The starting design is a nanobody of 113 residues, set against a bacterial DUF1905 domain-containing protein. Every structure and binding effect described here is a prediction from computer models, not a measurement.

The target's sequence: MTSKITSGPYSKYKFRGHVWKHKGHGGWFFVTLPRSLSLKIRKDHGLSEEGWGRLKATAKLGKTSWATAIWYDSKVQSYLLPLKASVRRFEGIESKAIVSLELKFEMADRQ

The starting nanobody: DVQLVESGGGLVQPGGSLRLSCAASESIASIFRLAWYRQGPGEQRELVAVINILGTTKYADSVKGRFTISRDNAKNMVYLLMSNLRPEDTAVYYCNRQEDSPWGQGTQVTVSS

The two are predicted to dock like this:
């Protein structure tokens, strides 16, 4: 038994992205994942998607980690990560900021 | 937790049309993605259509070109316009955010000659 530990039960991905605010209802803020990273994540974890492109993840930005999901959008051709208001307030994030993010996904056949 | 209540089902002949409605107890502008599912007799529940806050939609292959999902954030409503209905569209239709959210009672659509 490699306890596992193993390189752990998670895949972890780091990236930088621009925060953007959707101009529609609801006050939504997003980071768009780089498309090459989205393709890799979809290859690695696509079987875990629910509802045609929803993939649960743990996100980390600055000091804050939170449970969330990324969502594939076919017009954007990438995953979108919503940045909820509490994370933005705690980390001081505004529209157009560039942020460094980490996403963790559970491995499908982890030990 | 938001409550979603489906309505608008009924008995319709093949080739007919129906518009299903989904009323939300809270603002749907705070919900990233909304979806219609259906469950036919003896079948597993399946995803039919999705729409996200950006307006991007996706449909099951079996309903493409016949069904249109829409959301009206001002009215707190999600709709499914079903055209050219077929007997195999007979099902209970459900509106939900994702599969791990609570399910409503659904609305029955029956397509029969």
């Amino acid at each position: 038994m490699t306890s596992k530990i193993t390189s752990g039960p998670y895949s972890k991905y780091k990236f930088r992205g621009h925060v953007w605010k959707h101009k529609g209802h609801g006050g939504w803020f997003f980071v768009t994942l780089p498309r090459s990273l989205s393709l890799k994540i979809r290859k690695d974890h696509g079987l875990s998607e629910e509802g045609w492109g929803r993939l649960k993840a743990t996100a980390k930005l600055g000091k804050t980690s939170w449970a969330t999901a990324i969502w594939y959008d076919s017009k954007v051709q990438s995953y979108l990560l919503p940045l909820k208001a509490s994370v933005r307030r705690f980390e001081g994030i505004e529209s157009k900021a560039i942020v460094s993010l980490e996403l963790k996904f559970e491995m499908a056949d982890r030990q | 937790d938001v409550q979603l209540v489906e309505s608008g089902g009924g008995l319709v002949q093949p080739g007919g049309s129906l518009r299903l409605s989904c009323a939300a107890s809270e603002s749907i502008a705070s919900i990233f993605r909304l979806a219609w599912y259906r469950q036919g007799p003896g079948e597993q529940r399946e995803l039919v259509a999705v729409i996200n806050i950006l307006g991007t939609t996706k449909y099951a292959d079996s309903v493409k070109g016949r069904f249109t999902i829409s959301r009206d954030n001002a009215k707190n409503m999600v709709y499914l316009l079903m055209s050219n209905l077929r007997p195999e569209d007979t099902a209970v239709y459900y509106c939900n955010r994702q599969e791990d959210s609570p399910w409503g009672q659904g609305t029955q659509v029956t397509v029969s000659s």

Numbering runs sequentially along each chain, with no antibody scheme. In CDR1, the binder's Phe32 lies against the target's Trp28, Phe30, Trp71 and Leu80. In CDR2, Ile53 and Leu54 meet the target's Trp28, His22 and Trp20, while Asn52 and Thr56 hydrogen-bond to its Asp73. Binder residues Leu47, Val50, Lys58 and Ala60 surround the target's Trp52. In CDR3, Asp100 forms salt bridges with the target's Arg54 and Lys56. Each step makes substitutions in the parent, the best design so far.

Does A29Q/I31Y/I53Q hurt binding? Yes, predicted binding falls sharply. In the parent, Ala29 touches the target's His25, Ile31 grazes its Trp28, and Ile53 rests on that same ring. The variant has no reliable modelled pose, so one can only suppose that extra bulk or polarity fits poorly here.

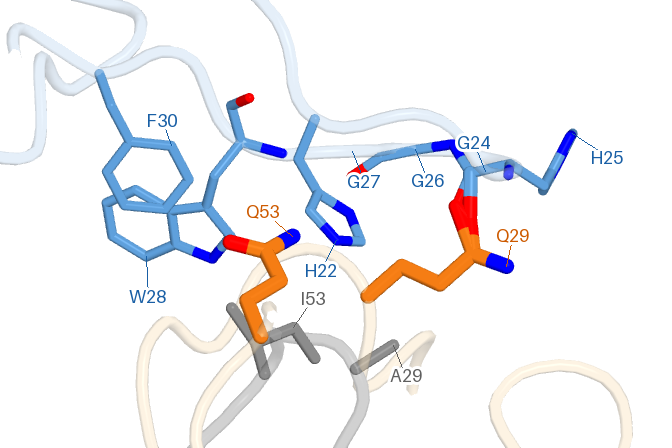
I53Q and A29Q near the target's His22, His25 and Trp28, with old side chains gray, new ones orange and target residues blue. The close-ups each come from a single predicted structure, whose polar contacts are dashed; the discussion ignores those that don't recur across predictions.

Does N52R/D100E bring stronger binding than the parent's? No, binding is predicted to weaken greatly, and no dependable pose emerges. Arginine is much longer than the asparagine that bonded to the target's Asp73, and glutamate extends the charge that paired with its Arg54 and Lys56. Either could disturb the fit.

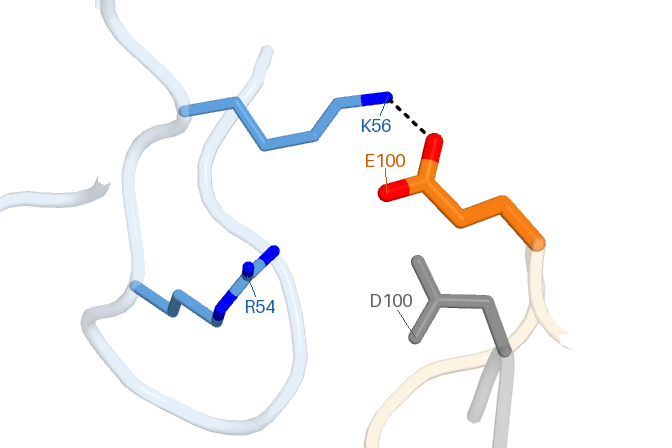
D100E beside the target's Arg54 and Lys56.

Is R33Q/E99K favourable or unfavourable for binding? Favourable, by prediction, and this variant becomes the parent. Like the arginine before it, Gln33 hydrogen-bonds to the backbone of the target's Gly51 and touches its Trp71. Glu99 sat near the target's Glu50, whereas Lys99 merely brushes its Arg54. Relief of repulsion between the two acids is a plausible reason, though the substitutions are not tested apart.

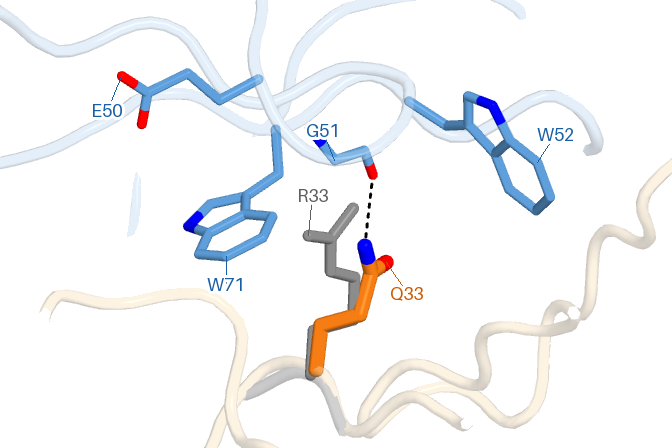
R33Q with the target's Glu50, Gly51, Trp52 and Trp71.

Is the F32I/Q98L/K99R variant predicted to be the better binder? No, it is predicted to be much worse. Ile32 reaches the target's Pro82 but leaves its Phe30. Leu98 gives up glutamine's hydrogen bond to the target's Gly51, gaining contact with Trp71 and a backbone bond to Arg54, while Arg99 stays peripheral. Losing an aromatic ring among aromatic neighbours may outweigh the new contacts.

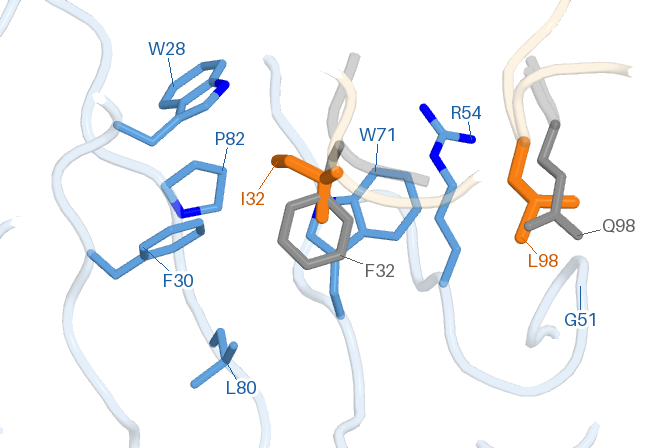
F32I and Q98L among the target's Trp28, Phe30, Gly51, Arg54 and Trp71.

Does A29S/S30G/K58N enhance affinity, reduce it or leave it alone? It enhances predicted affinity, and all three substitutions pass into the new parent. Ser29 keeps alanine's contact with the target's His25 and backbone bond to Trp28, which Gly30, like serine, only skims. Asn58 stays on the target's Trp52 and adds a hydrogen bond to its Ser74. The binder's Lys99 also settles against the target's Glu50 with a backbone hydrogen bond. These added bonds may explain the gain.

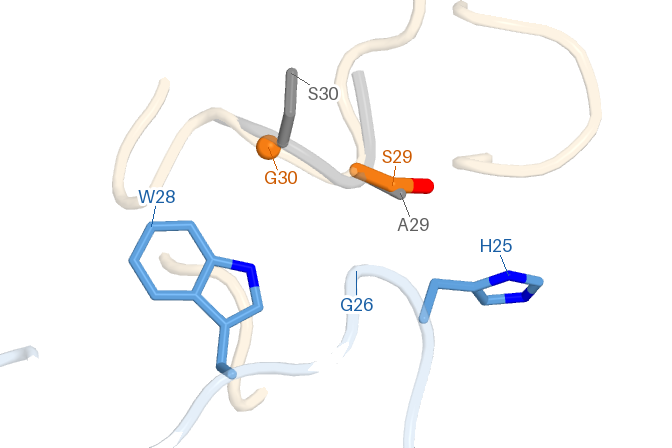
A29S and S30G beside the target's His25, Gly26 and Trp28.

What happens to binding with Q33I/I53V/Q98D? Modelled binding drops steeply. Ile33 has no polar side chain to bond with the target's Gly51 backbone. Asp98 loses glutamine's contact with the target's Glu50, perhaps through charge repulsion. Val53 keeps isoleucine's contacts and adds the target's Phe30, but elsewhere the bond from Asn58 to the target's Ser74 disappears.

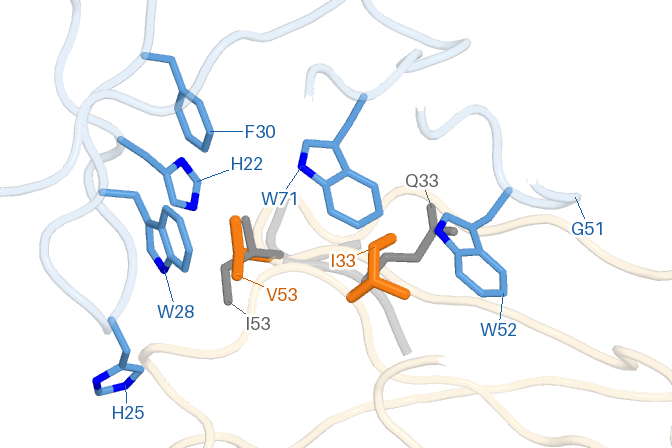
I53V and Q33I with the target's His22, Trp28, Phe30, Gly51 and Trp71.

Does T57L/Y59F harm binding? Yes, predicted binding is weaker. Both substitutions remove a hydroxyl group at the edge of the interface. Before and after, binder positions 57 and 59 only graze the target's Ser74 and Trp52 respectively, so the contacts do not explain the loss.

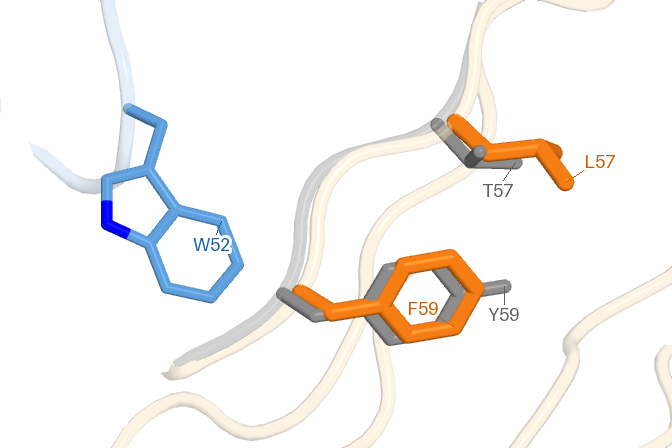
Y59F and T57L near the target's Trp52.

Does S29A/I53V/Q98F produce stronger binding than the parent's? No, predicted binding roughly matches it, and the parent is kept. Ala29 holds the same contacts as serine, Val53 again adds the target's Phe30, and Phe98 lies on the target's Arg54 where glutamine lay on its Glu50. Valine seems tolerable at 53, which casts suspicion on its companions in Q33I/I53V/Q98D.

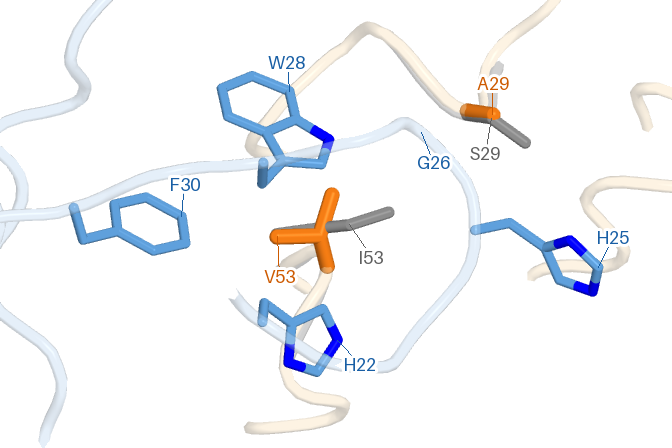
I53V and S29A with the target's His22, His25, Trp28 and Phe30.

Is G30A/L54N/D100S good or bad for binding? Very bad, in the prediction, with no trustworthy pose. The parent's Gly30 makes little contact, but Leu54 nestles against the target's Trp20, His22 and Leu80, and Asp100 pairs with its Lys56. Removing both a hydrophobic contact and a salt bridge is probably too costly.

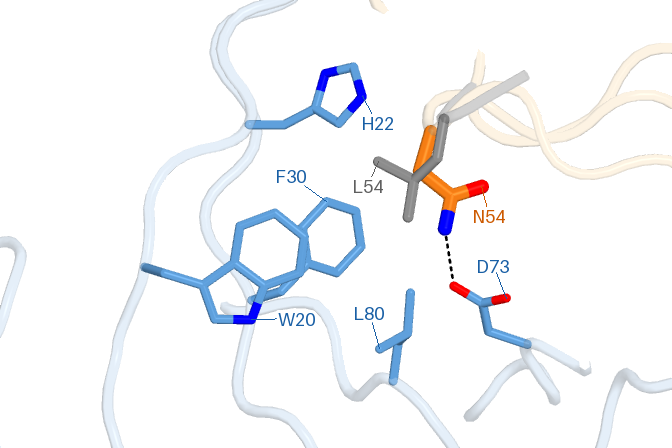
L54N among the target's Trp20, His22 and Leu80.

Should G30S/N58K/K99R be the better binder? No, it is predicted to be worse. Ser30 remains marginal, and Lys58 keeps the target's Trp52 but loses the bond to its Ser74. Arg99 abandons the target's Glu50 and sits near its like-charged Arg54. The result fits the idea that Asn58 and Lys99 contribute, without separating them.

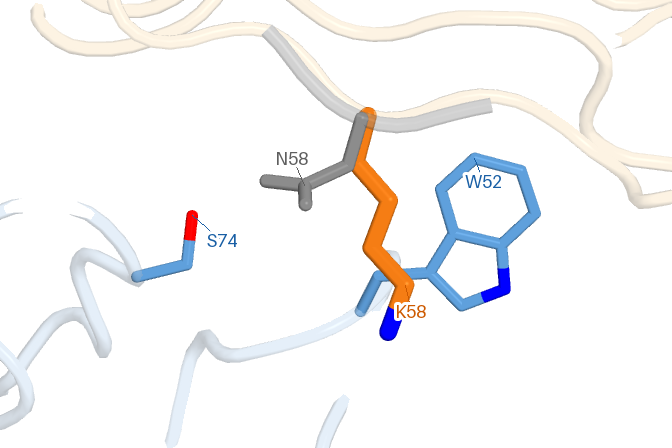
N58K beside the target's Trp52 and Ser74.

Does I31L/L54S/T56I raise, lower or preserve affinity? It lowers predicted affinity greatly, leaving no credible pose. The parent's Ile31 scarcely meets the target. Serine, however, is small and polar for the hydrophobic site of Leu54, and isoleucine lacks the hydroxyl that Thr56 offers the target's Asp73, making these two the likelier causes.

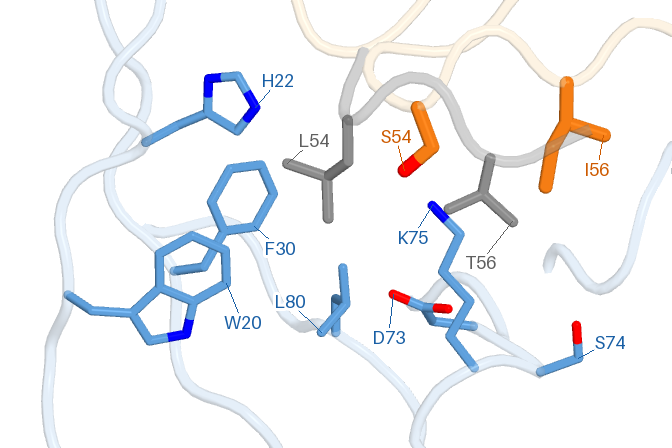
L54S and T56I with the target's Trp20, His22, Asp73, Lys75 and Leu80.

Suppose G30Q/L54N is introduced: what happens to binding? It is predicted to decrease drastically, again without a reliable pose. Asp100 is intact this time, so losing that acid is not needed for such a collapse. The recurring feature is a polar residue replacing Leu54 against the target's Trp20 and Leu80, although a larger residue at binder position 30 may contribute.

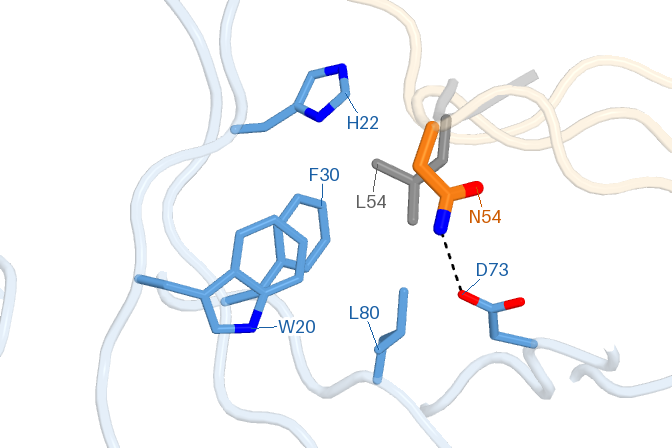
L54N with the target's Trp20, His22, Phe30 and Leu80.

Does N52R/I53V/Q98N hurt binding? Yes, heavily, according to the prediction. Arginine might seem a natural partner for the target's Asp73, yet Arg52 leaves it to bond with the backbone of the target's Trp52 and Tyr72. Val53 loses the backbone bond to the target's His22, and Asn98 shifts from its Glu50 to its Arg54. The binder's Phe32, Gln33 and Leu54 all lose contacts too, suggesting that the long arginine displaces its neighbours.

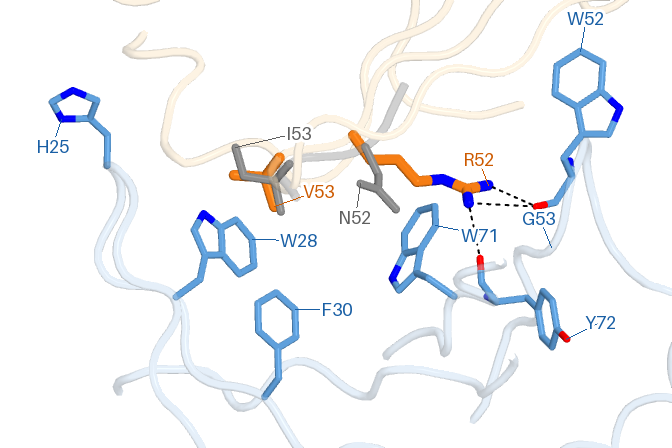
I53V and N52R near the target's Trp28, Trp52 and Tyr72.

Does F32L/V50A strengthen binding? No, computed binding is far weaker. Leu32 keeps the target's three aromatic partners but trades its Leu80 for Pro82, and Ala50 still touches its Trp52. Hydrogen bonds from Gln33 to the target's Gly51 and from Ile53 to its His22 vanish, hinting that the smaller side chains alter how the binder seats.

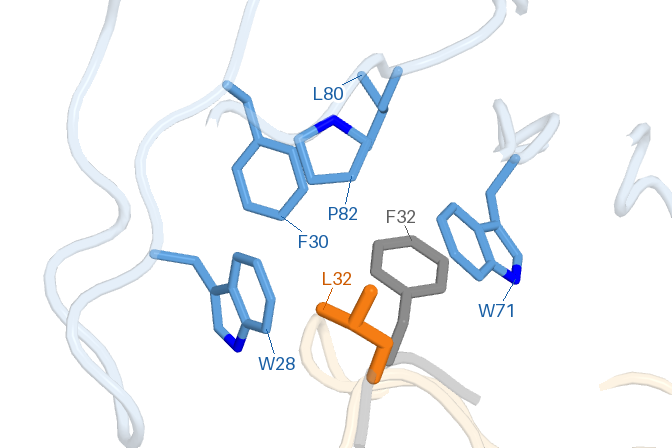
F32L among the target's Trp28, Phe30, Trp71, Leu80 and Pro82.

Is S29I/G30D favourable or unfavourable? Strongly unfavourable, as modelled. Ile29 still touches the target's His25 but loses the backbone bond to its Trp28, while Asp30 only brushes its Gly26 and Trp28. The binder's framework Asn73 also parts from the target's His25. A branched side chain at 29 may hold the loops too far apart.

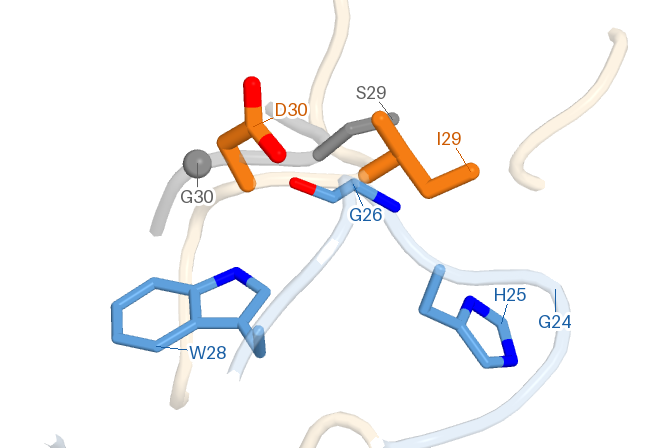
S29I and G30D beside the target's His25, Gly26 and Trp28.

Is S29Q/F32M expected to bind better than the parent? No, it is expected to bind far worse. Gln29, like isoleucine, loses the backbone bond to the target's Trp28. Met32 retains the target's Phe30 and Trp71 but releases its Trp28 and Leu80, and the binder's bonds to its Gly51 and His22 go as well. A flexible chain appears to be a poor stand-in for the ring.

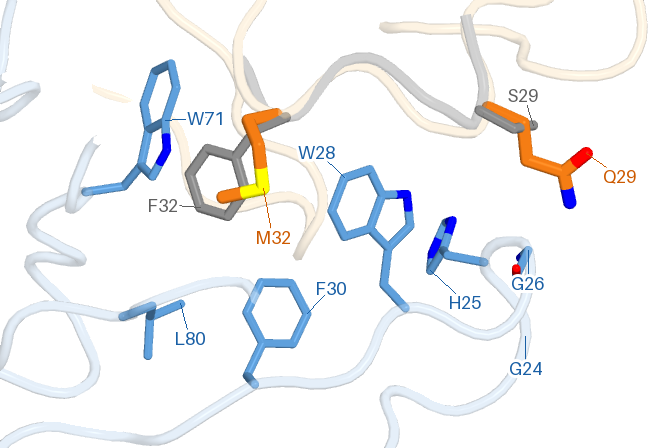
F32M and S29Q with the target's His25, Trp28, Phe30, Trp71 and Leu80.

The best design overall carries A29S/S30G/R33Q/K58N/E99K. Its interface is modelled with confidence, and it is predicted to bind far better than the start.

Its sequence: DVQLVESGGGLVQPGGSLRLSCAASESISGIFQLAWYRQGPGEQRELVAVINILGTTNYADSVKGRFTISRDNAKNMVYLLMSNLRPEDTAVYYCNRQKDSPWGQGTQVTVSS

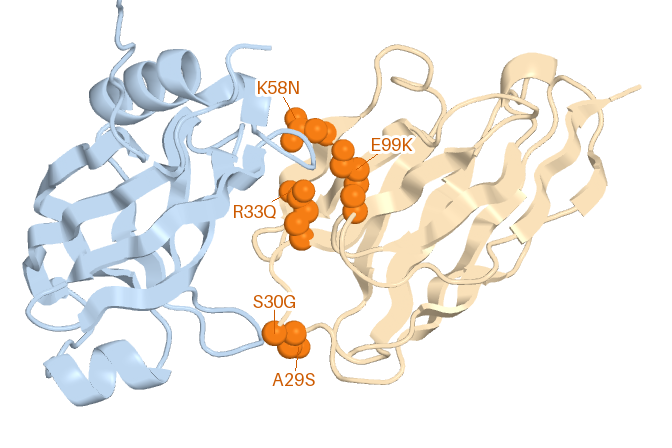
The whole final complex, with the target pale blue, the binder pale orange and side chains that differ from the start as orange spheres.

What does this target want from a binder? Since substitutions always came in groups, each preference is an inference. The predictions favour an aromatic Phe32 against the target's Trp28, Phe30, Trp71 and Leu80, a hydrophobic Leu54 against its Trp20, His22 and Leu80, and isoleucine or valine at 53 on its Trp28. Binder position 29 does best small, as serine or alanine, preserving the backbone bond to the target's Trp28, with glycine beside it at 30.

Around this core, they favour neutral hydrogen-bonding side chains: Gln33 for the target's Gly51 backbone, Asn52 and Thr56 for its Asp73, and Asn58 for its Ser74, with Leu47, Val50 and Ala60 covering its Trp52. In CDR3, they favour Lys99 by the target's Glu50 and Asp100 by its Lys56. They argue against acids at binder positions 98 and 99, bulk at 29, arginine at 52, polar residues at 54, and any loss of the ring at 32.